# Designing a minibinder against an Eikenella zinc-finger protein

The target is a transcription factor zinc-finger domain-containing protein from Eikenella.

Target sequence: MNQAFKIRCPLPHCTGWVTQLDPEDGSLFMCDDCGQVWETKAELDAEIAAIIERFPYRAAVYRQTAEGFAAVPEAEEPADYETQVNQEPWA

Starting binder: SELRRIARIIRKVVRFFRSRRSYEERLRDVRAIREELSEEIIEEIYELLRKNGMYKLYYYFLLFIEIIRNQ

Backbone model:
């Protein structure tokens, strides 16, 4: 069981998971699939807001909290989420 | 910072494997990424990826290093 930070990557065409790197080593948020990095949670949240605006179905894998966006449990994700992400328009 | 540089290198390696490129473009990409690497940086990337459980990225990087060493 992993209680560490974990949230769906908000980049187009990416189905990876963003985790927080080692906090004591000046850690960042990094996607385990595409390698994208965000230096702060605020930057990550801004990207999440942007991808939801661009592709509203992406909202189904996030919930809003007082601290910004958090992941929904994987069992609550749409079964076709990864398929839809993989079929996103490139432009 | 060091993490940003390392992350940039990792992203270039991922893009190398995921893009549609000609043979000449692939050689150019390998050469460009190689210029950013040293034995010290390679070890730092392996350590970062292993420590954080990023096994897909670790595998991409491992394959890339094998390509470099077989040129």
């Amino acid at each position: 069981m992993n209680q560490a930070f974990k949230i769906r990557c908000p980049l187009p065409h990416c189905t990876g998971w963003v985790t927080q790197l080692d906090p004591e080593d000046g850690s960042l948020f990094m996607c385990d699939d595409c390698g994208q990095v965000w230096e702060t949670k605020a930057e990550l949240d801004a990207e999440i807001a942007a991808i939801i605006e661009r592709f509203p179905y992406r909202a189904a894998v996030y919930r809003q909290t007082a601290e910004g966006f958090a992941a929904v449990p994987e069992a609550e994700e749409p079964a076709d989420y990864e398929t839809q992400v993989n079929q996103e328009p490139w432009a | 910072s060091e993490l940003r540089r390392i992350a940039r290198i990792i992203r270039k390696v991922v893009r190398f494997f995921r893009s549609r490129r000609s043979y000449e473009e692939r050689l150019r990409d390998v050469r460009a990424i190689r210029e950013e690497l040293s034995e010290e940086i390679i070890e730092e990337i392996y350590e970062l990826l292993r420590k954080n459980g990023m096994y897909k990225l670790y595998y991409y990087f491992l394959l890339f290093i094998e390509i470099i060493r077989n040129q």

Every structure and binding outcome described here is predicted by computation; none has been measured.

## Around the target's D32 and D33

After K56T/L57R, the binder is predicted to show a large loss in affinity relative to the starting design, our first incumbent. On binder helix 4, K56 forms a salt bridge with target D33, and L57 rests against target D32. An arginine might seem a fair replacement for the lost charge, but the mutant has no reliable placement on the target, so its contacts cannot be read.

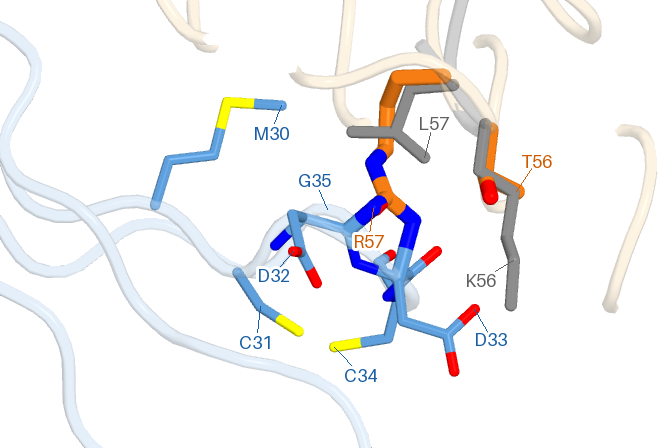
L57R and K56T beside target M30 through G35, with old side chains gray, new ones orange and target residues blue. In every panel, a dashed line is a polar contact in that particular model; a bond that most other predictions lack is treated as absent in the text.

With R4H/R11I/L57Y, the binder's modelled hold loosens sharply. In the incumbent's first helix, R4 pairs with target E39, while R11 lies over target G35 and hydrogen-bonds to Q36. The mutant finds no settled position. Histidine is mostly neutral and an isoleucine side chain cannot hydrogen-bond, so lost polar contacts may matter as much as the ring at 57.

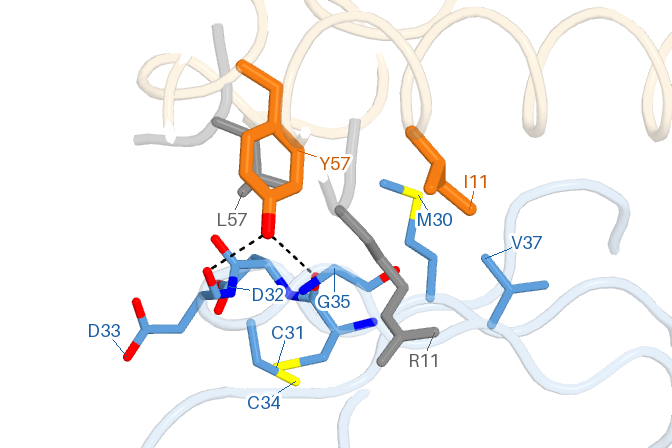
L57Y and R11I with target M30 through G35 and V37.

R18N/L48F/K56L seems to hurt predicted binding badly. Binder R18 and K56 both form salt bridges with target D33, and R18 also bonds to its backbone. Both charges go, while L48, which touches target L21, becomes bulkier. No dependable complex emerges, plausibly in part because the aspartate loses its partners.

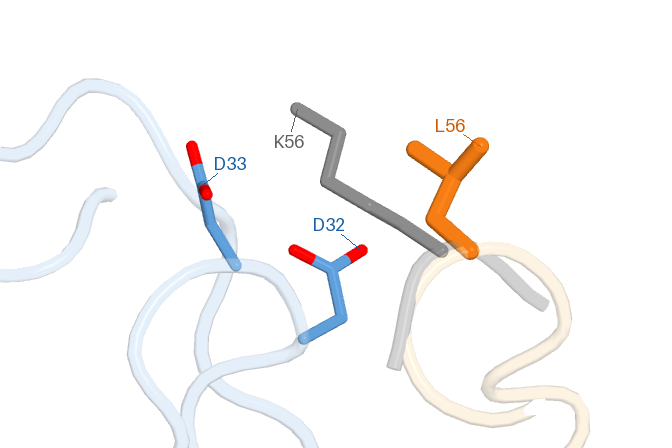
K56L near target D32 and D33, with the mutant laid onto the incumbent's pose.

Relative to the incumbent, A7L/L57F greatly weakens the computed association. Binder A7 only grazes target M30 and V37, and L57 sits against target D32. Both replacements stay hydrophobic but add volume, so crowding is a reasonable guess, though the mutant's placement is too uncertain to check it.

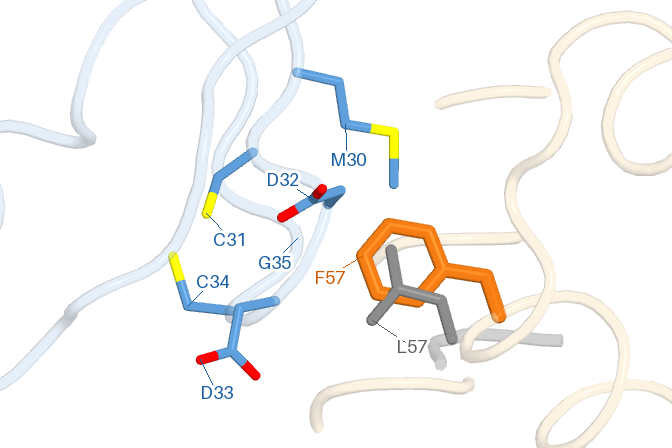
L57F beside target M30 through G35.

If I10E/R11E/R18T is made, the binder is expected to bind far worse. A carboxylate replaces the isoleucine lying on target M30, another replaces the arginine at target Q36, and R18's charge is withdrawn from target D33. The model cannot dock the mutant convincingly. So large a shift toward negative charge probably suits this acidic target poorly, but no single substitution can be blamed.

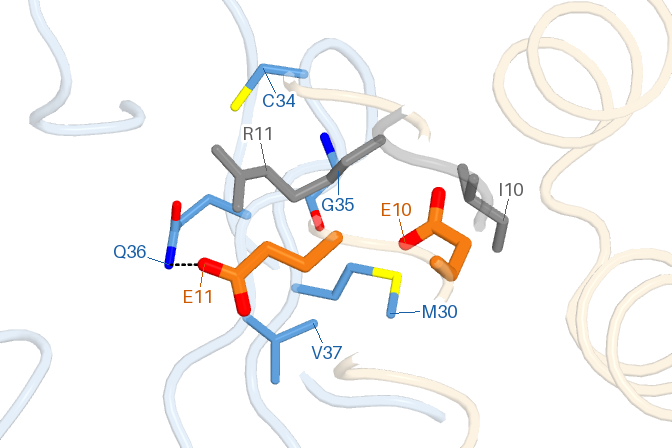
R11E and I10E with target M30 and C34 through V37.

After A7L/K51N/L57A, the binder shows a loss in predicted affinity, clear but not drastic. L7 reaches target L21, and position 51 makes no lasting contact before or after. A57 still touches target D32 and adds a backbone-to-backbone hydrogen bond there. Binder Y60 gains a bond to target D33, but R11 no longer lies against target Q36. Since A7L/L57F fares worse, position 57 may tolerate shrinking better than growing, although K51N clouds the comparison.

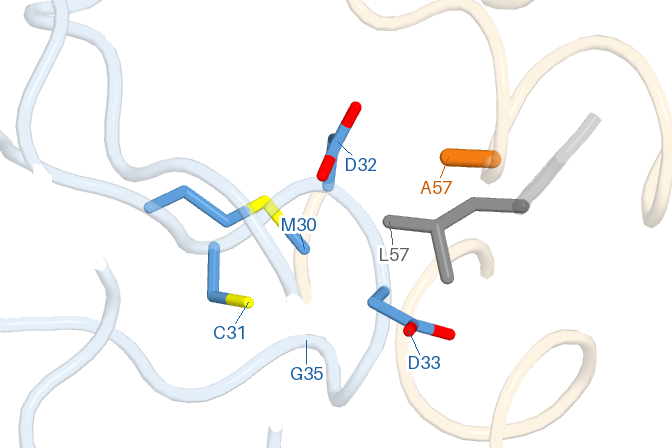
L57A with target M30 through D33 and G35.

## The hydrophobic patch at target L21 and M30

With L48Q/N52Y/K56M, the predicted hold on the target becomes much looser. On binder helix 3, L48 and N52 both lean on target L21. The mutant makes the first polar and the second bulky, removes the lysine that pairs with target D33, and adopts no well-defined binding mode. Any of these changes could contribute.

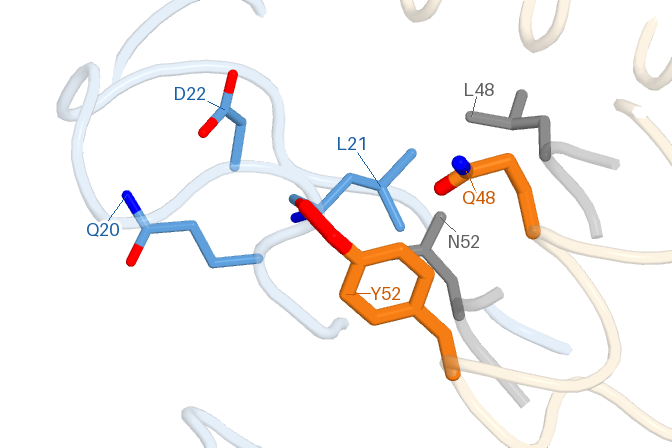
N52Y and L48Q near target Q20, L21 and D22.

I10V/N52H seems to help modelled binding a great deal, and this mutant becomes the incumbent. V10 keeps the contact with target M30, and H52 keeps the one with target L21. Elsewhere, binder A7 settles onto M30 and R8 gains a salt bridge with target E39. The smaller valine may let helix 1 seat more closely, and the histidine ring may cover the leucine better, but their contributions cannot be separated.

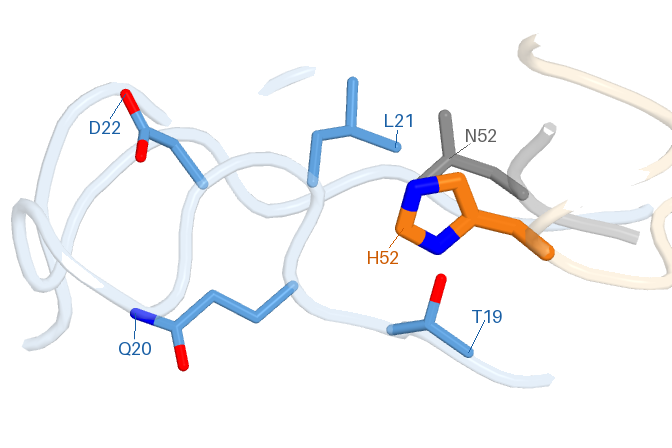
N52H beside target T19 through D22.

Relative to this new incumbent, R18Y/M54D severely weakens the predicted association. M54, in a binder loop, lies against target M30 and D32, so an aspartate there would face a nonpolar side chain and a like charge. Tyrosine also cannot keep R18's salt bridge with target D33. Both explanations are inferences, as the mutant yields no trustworthy complex.

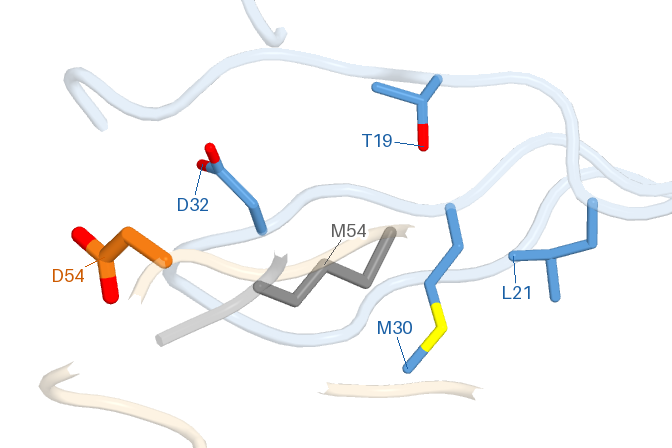
M54D among target T19, L21, M30 and D32, with the mutant laid onto the incumbent's pose.

If A7G/L48Y is made, the binder is predicted to bind much worse. Glycine removes the methyl group now touching target M30 and tends to destabilize helices, while tyrosine puts a large, polar-tipped ring where L48 meets target L21. Either could be costly, and the model leaves the binder's position unresolved.

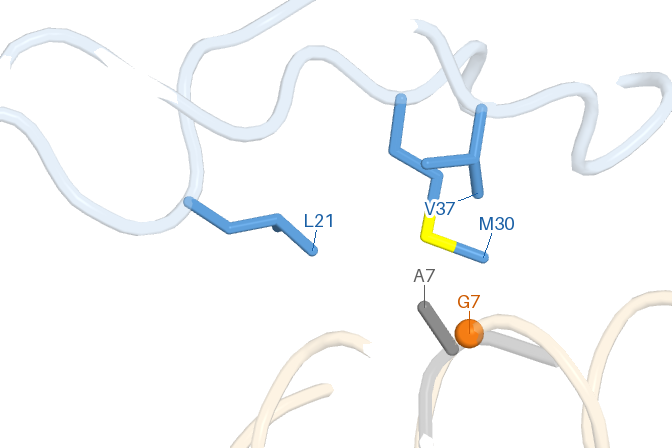
A7G near target L21, M30 and V37, with the mutant laid onto the incumbent's pose.

After A7V/V14F/H52Y, computed affinity falls far below the incumbent's. Position 7 trades target M30 for L21 and V37, F14 stays on target C34, and Y52 touches target T19 as well as L21. Binder R4 gains bonds to target D25 and S27 but stops lying against E39, and R11 loses target G35 and its hydrogen bond to Q36. The added bulk appears to shift helix 1.

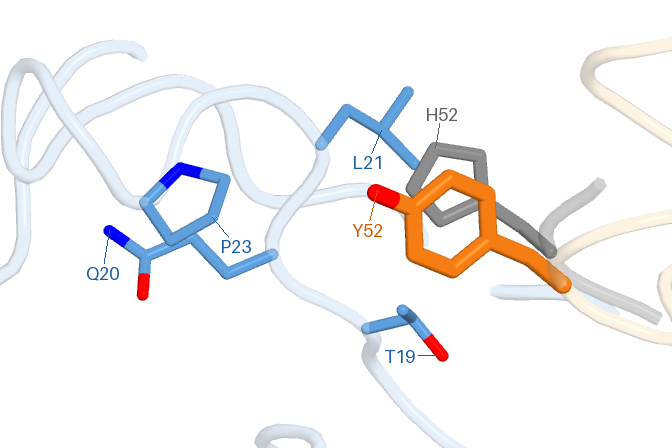
H52Y with target T19, Q20, L21 and P23.

## Helix 1 and the target's G35 to E39 stretch

With V10M/R11V, the modelled grip slackens greatly. M10 still meets target M30, but V11 touches target V37 in place of arginine's contacts with G35 and Q36. Binder A7 comes off target M30, L48 comes off target L21, and R4 again reaches target D25 and S27. The new nonpolar contact apparently does not make up for the lost hydrogen bond and altered seating.

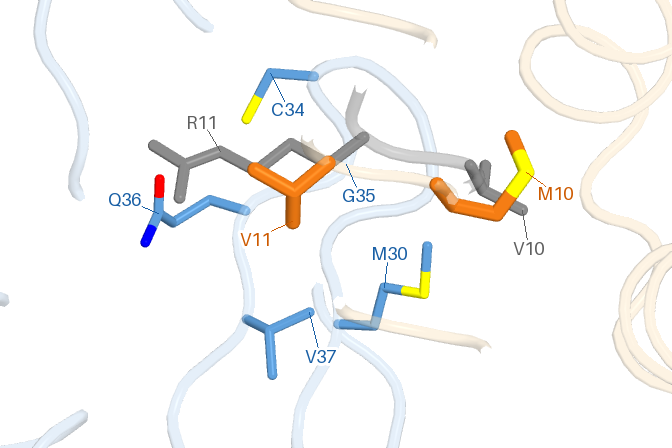
R11V and V10M with target M30 and C34 through V37.

A7I/L48W/K56N seems to do serious harm to predicted binding. I7 contacts target V37 instead of M30. W48 keeps target L21 and adds M30 and a hydrogen bond to D25, while binder K51 gains salt bridges with target E24 and D25. However, N56 only brushes target D32 and D33, without the salt bridge, and R4 no longer rests on target L28 and E39. The new contacts look attractive, but are probably worth less than those they displace.

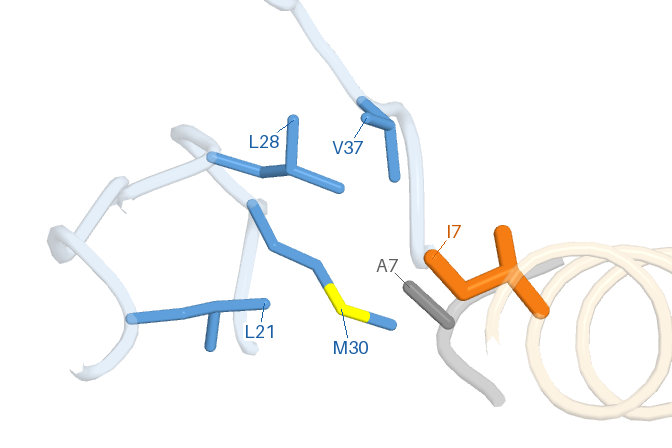
A7I among target L21, L28, M30 and V37.

Relative to the incumbent, R8H/R11E/H52F strengthens the predicted association, and all three substitutions are carried forward. H8 exchanges arginine's salt bridge with target E39 for a hydrogen bond and lies against V37. E11 keeps the contacts with target G35 and Q36 and adds V37, including a hydrogen bond to its backbone. F52 stays on target L21, a natural partner for a nonpolar ring. Binder L3 gains target L21, R15 bonds to Q36, and L57 reaches M30 as A7 eases off it.

R11E also appears in the unsuccessful I10E/R11E/R18T, so a group's failure need not condemn each member. Here the carboxylate plausibly accepts a hydrogen bond from the strand's backbone amide, though its share of the gain is unknown.

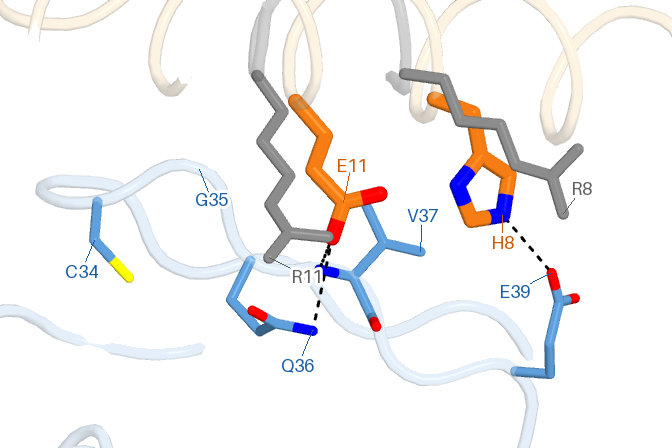
R11E and R8H along target C34 through V37 and E39.

If L3W/A7Y/R18V is made, binding is expected to be far worse than the new incumbent's. L3 touches target L21, D22 and L28, whereas W3 retains only L21. V18 loses the contact with target C34 that R18 now makes. Y7 reaches target L28 and V37 and bonds to E39, while binder H8 loses both V37 and E39. The tyrosine seems largely to take over its neighbour's partners.

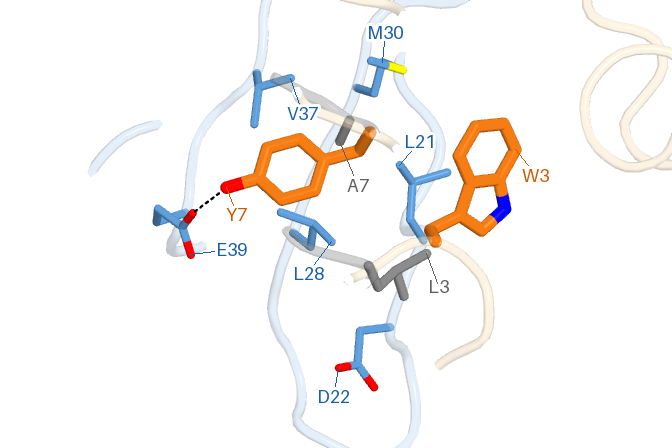
A7Y and L3W with target L21, D22, L28, M30, V37 and E39.

After H8L/Y55M, the binder shows roughly the same predicted affinity, and the incumbent stays. L8 keeps the contact with target V37 but gives up the hydrogen bond to E39, and neither residue at 55 engages the target steadily. This suggests that the hydrogen bond from position 8 is dispensable here.

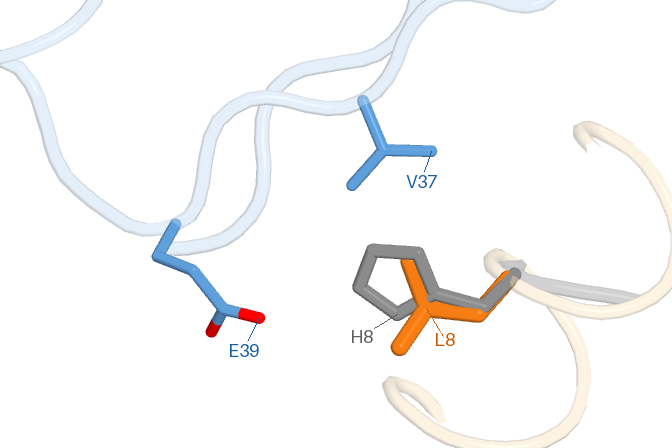
H8L beside target V37 and E39.

## The interface as a whole

The best design carries R8H/I10V/R11E/N52F and is predicted to bind far better than the start, with a well-defined interface.

Final binder: SELRRIAHIVEKVVRFFRSRRSYEERLRDVRAIREELSEEIIEEIYELLRKFGMYKLYYYFLLFIEIIRNQ

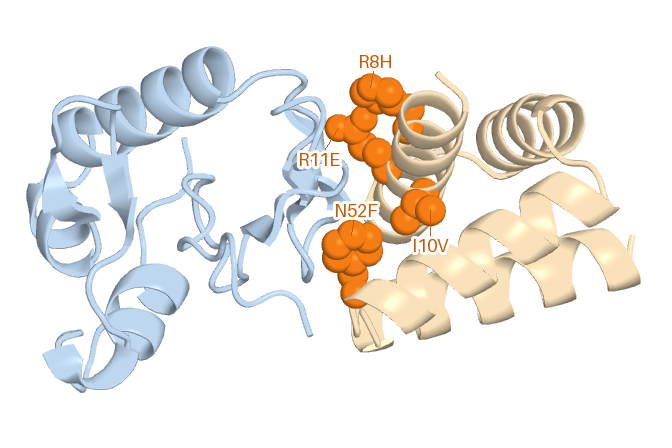
The final complex, with the target pale blue, the binder pale orange and the side chains that differ from the start as orange spheres.

The predictions favor nonpolar cover for the target's hydrophobic residues: binder L3, L48 and F52 around target L21, and V10, M54 and L57 around M30. Position 52 takes histidine or phenylalanine, whereas both mutants with tyrosine there lose. Along helix 1, the favored arrangement has histidine or leucine at 8 against target V37, a hydrogen-bonding residue at 11 for the Q36 and V37 strand, R15 at Q36, and V14 and R18 against C34. Positive side chains at 4 and 56 pair with target E39 and D33.

The predictions disfavor acidic residues facing target M30, aliphatic residues at binder position 11, and added bulk that gains contacts at the expense of existing ones. Every mutant that replaces binder A7, R18, L48, K56 or L57 does worse. Those substitutions always come with others, so none of these residues is proven essential, but keeping them is the choice the predictions best support.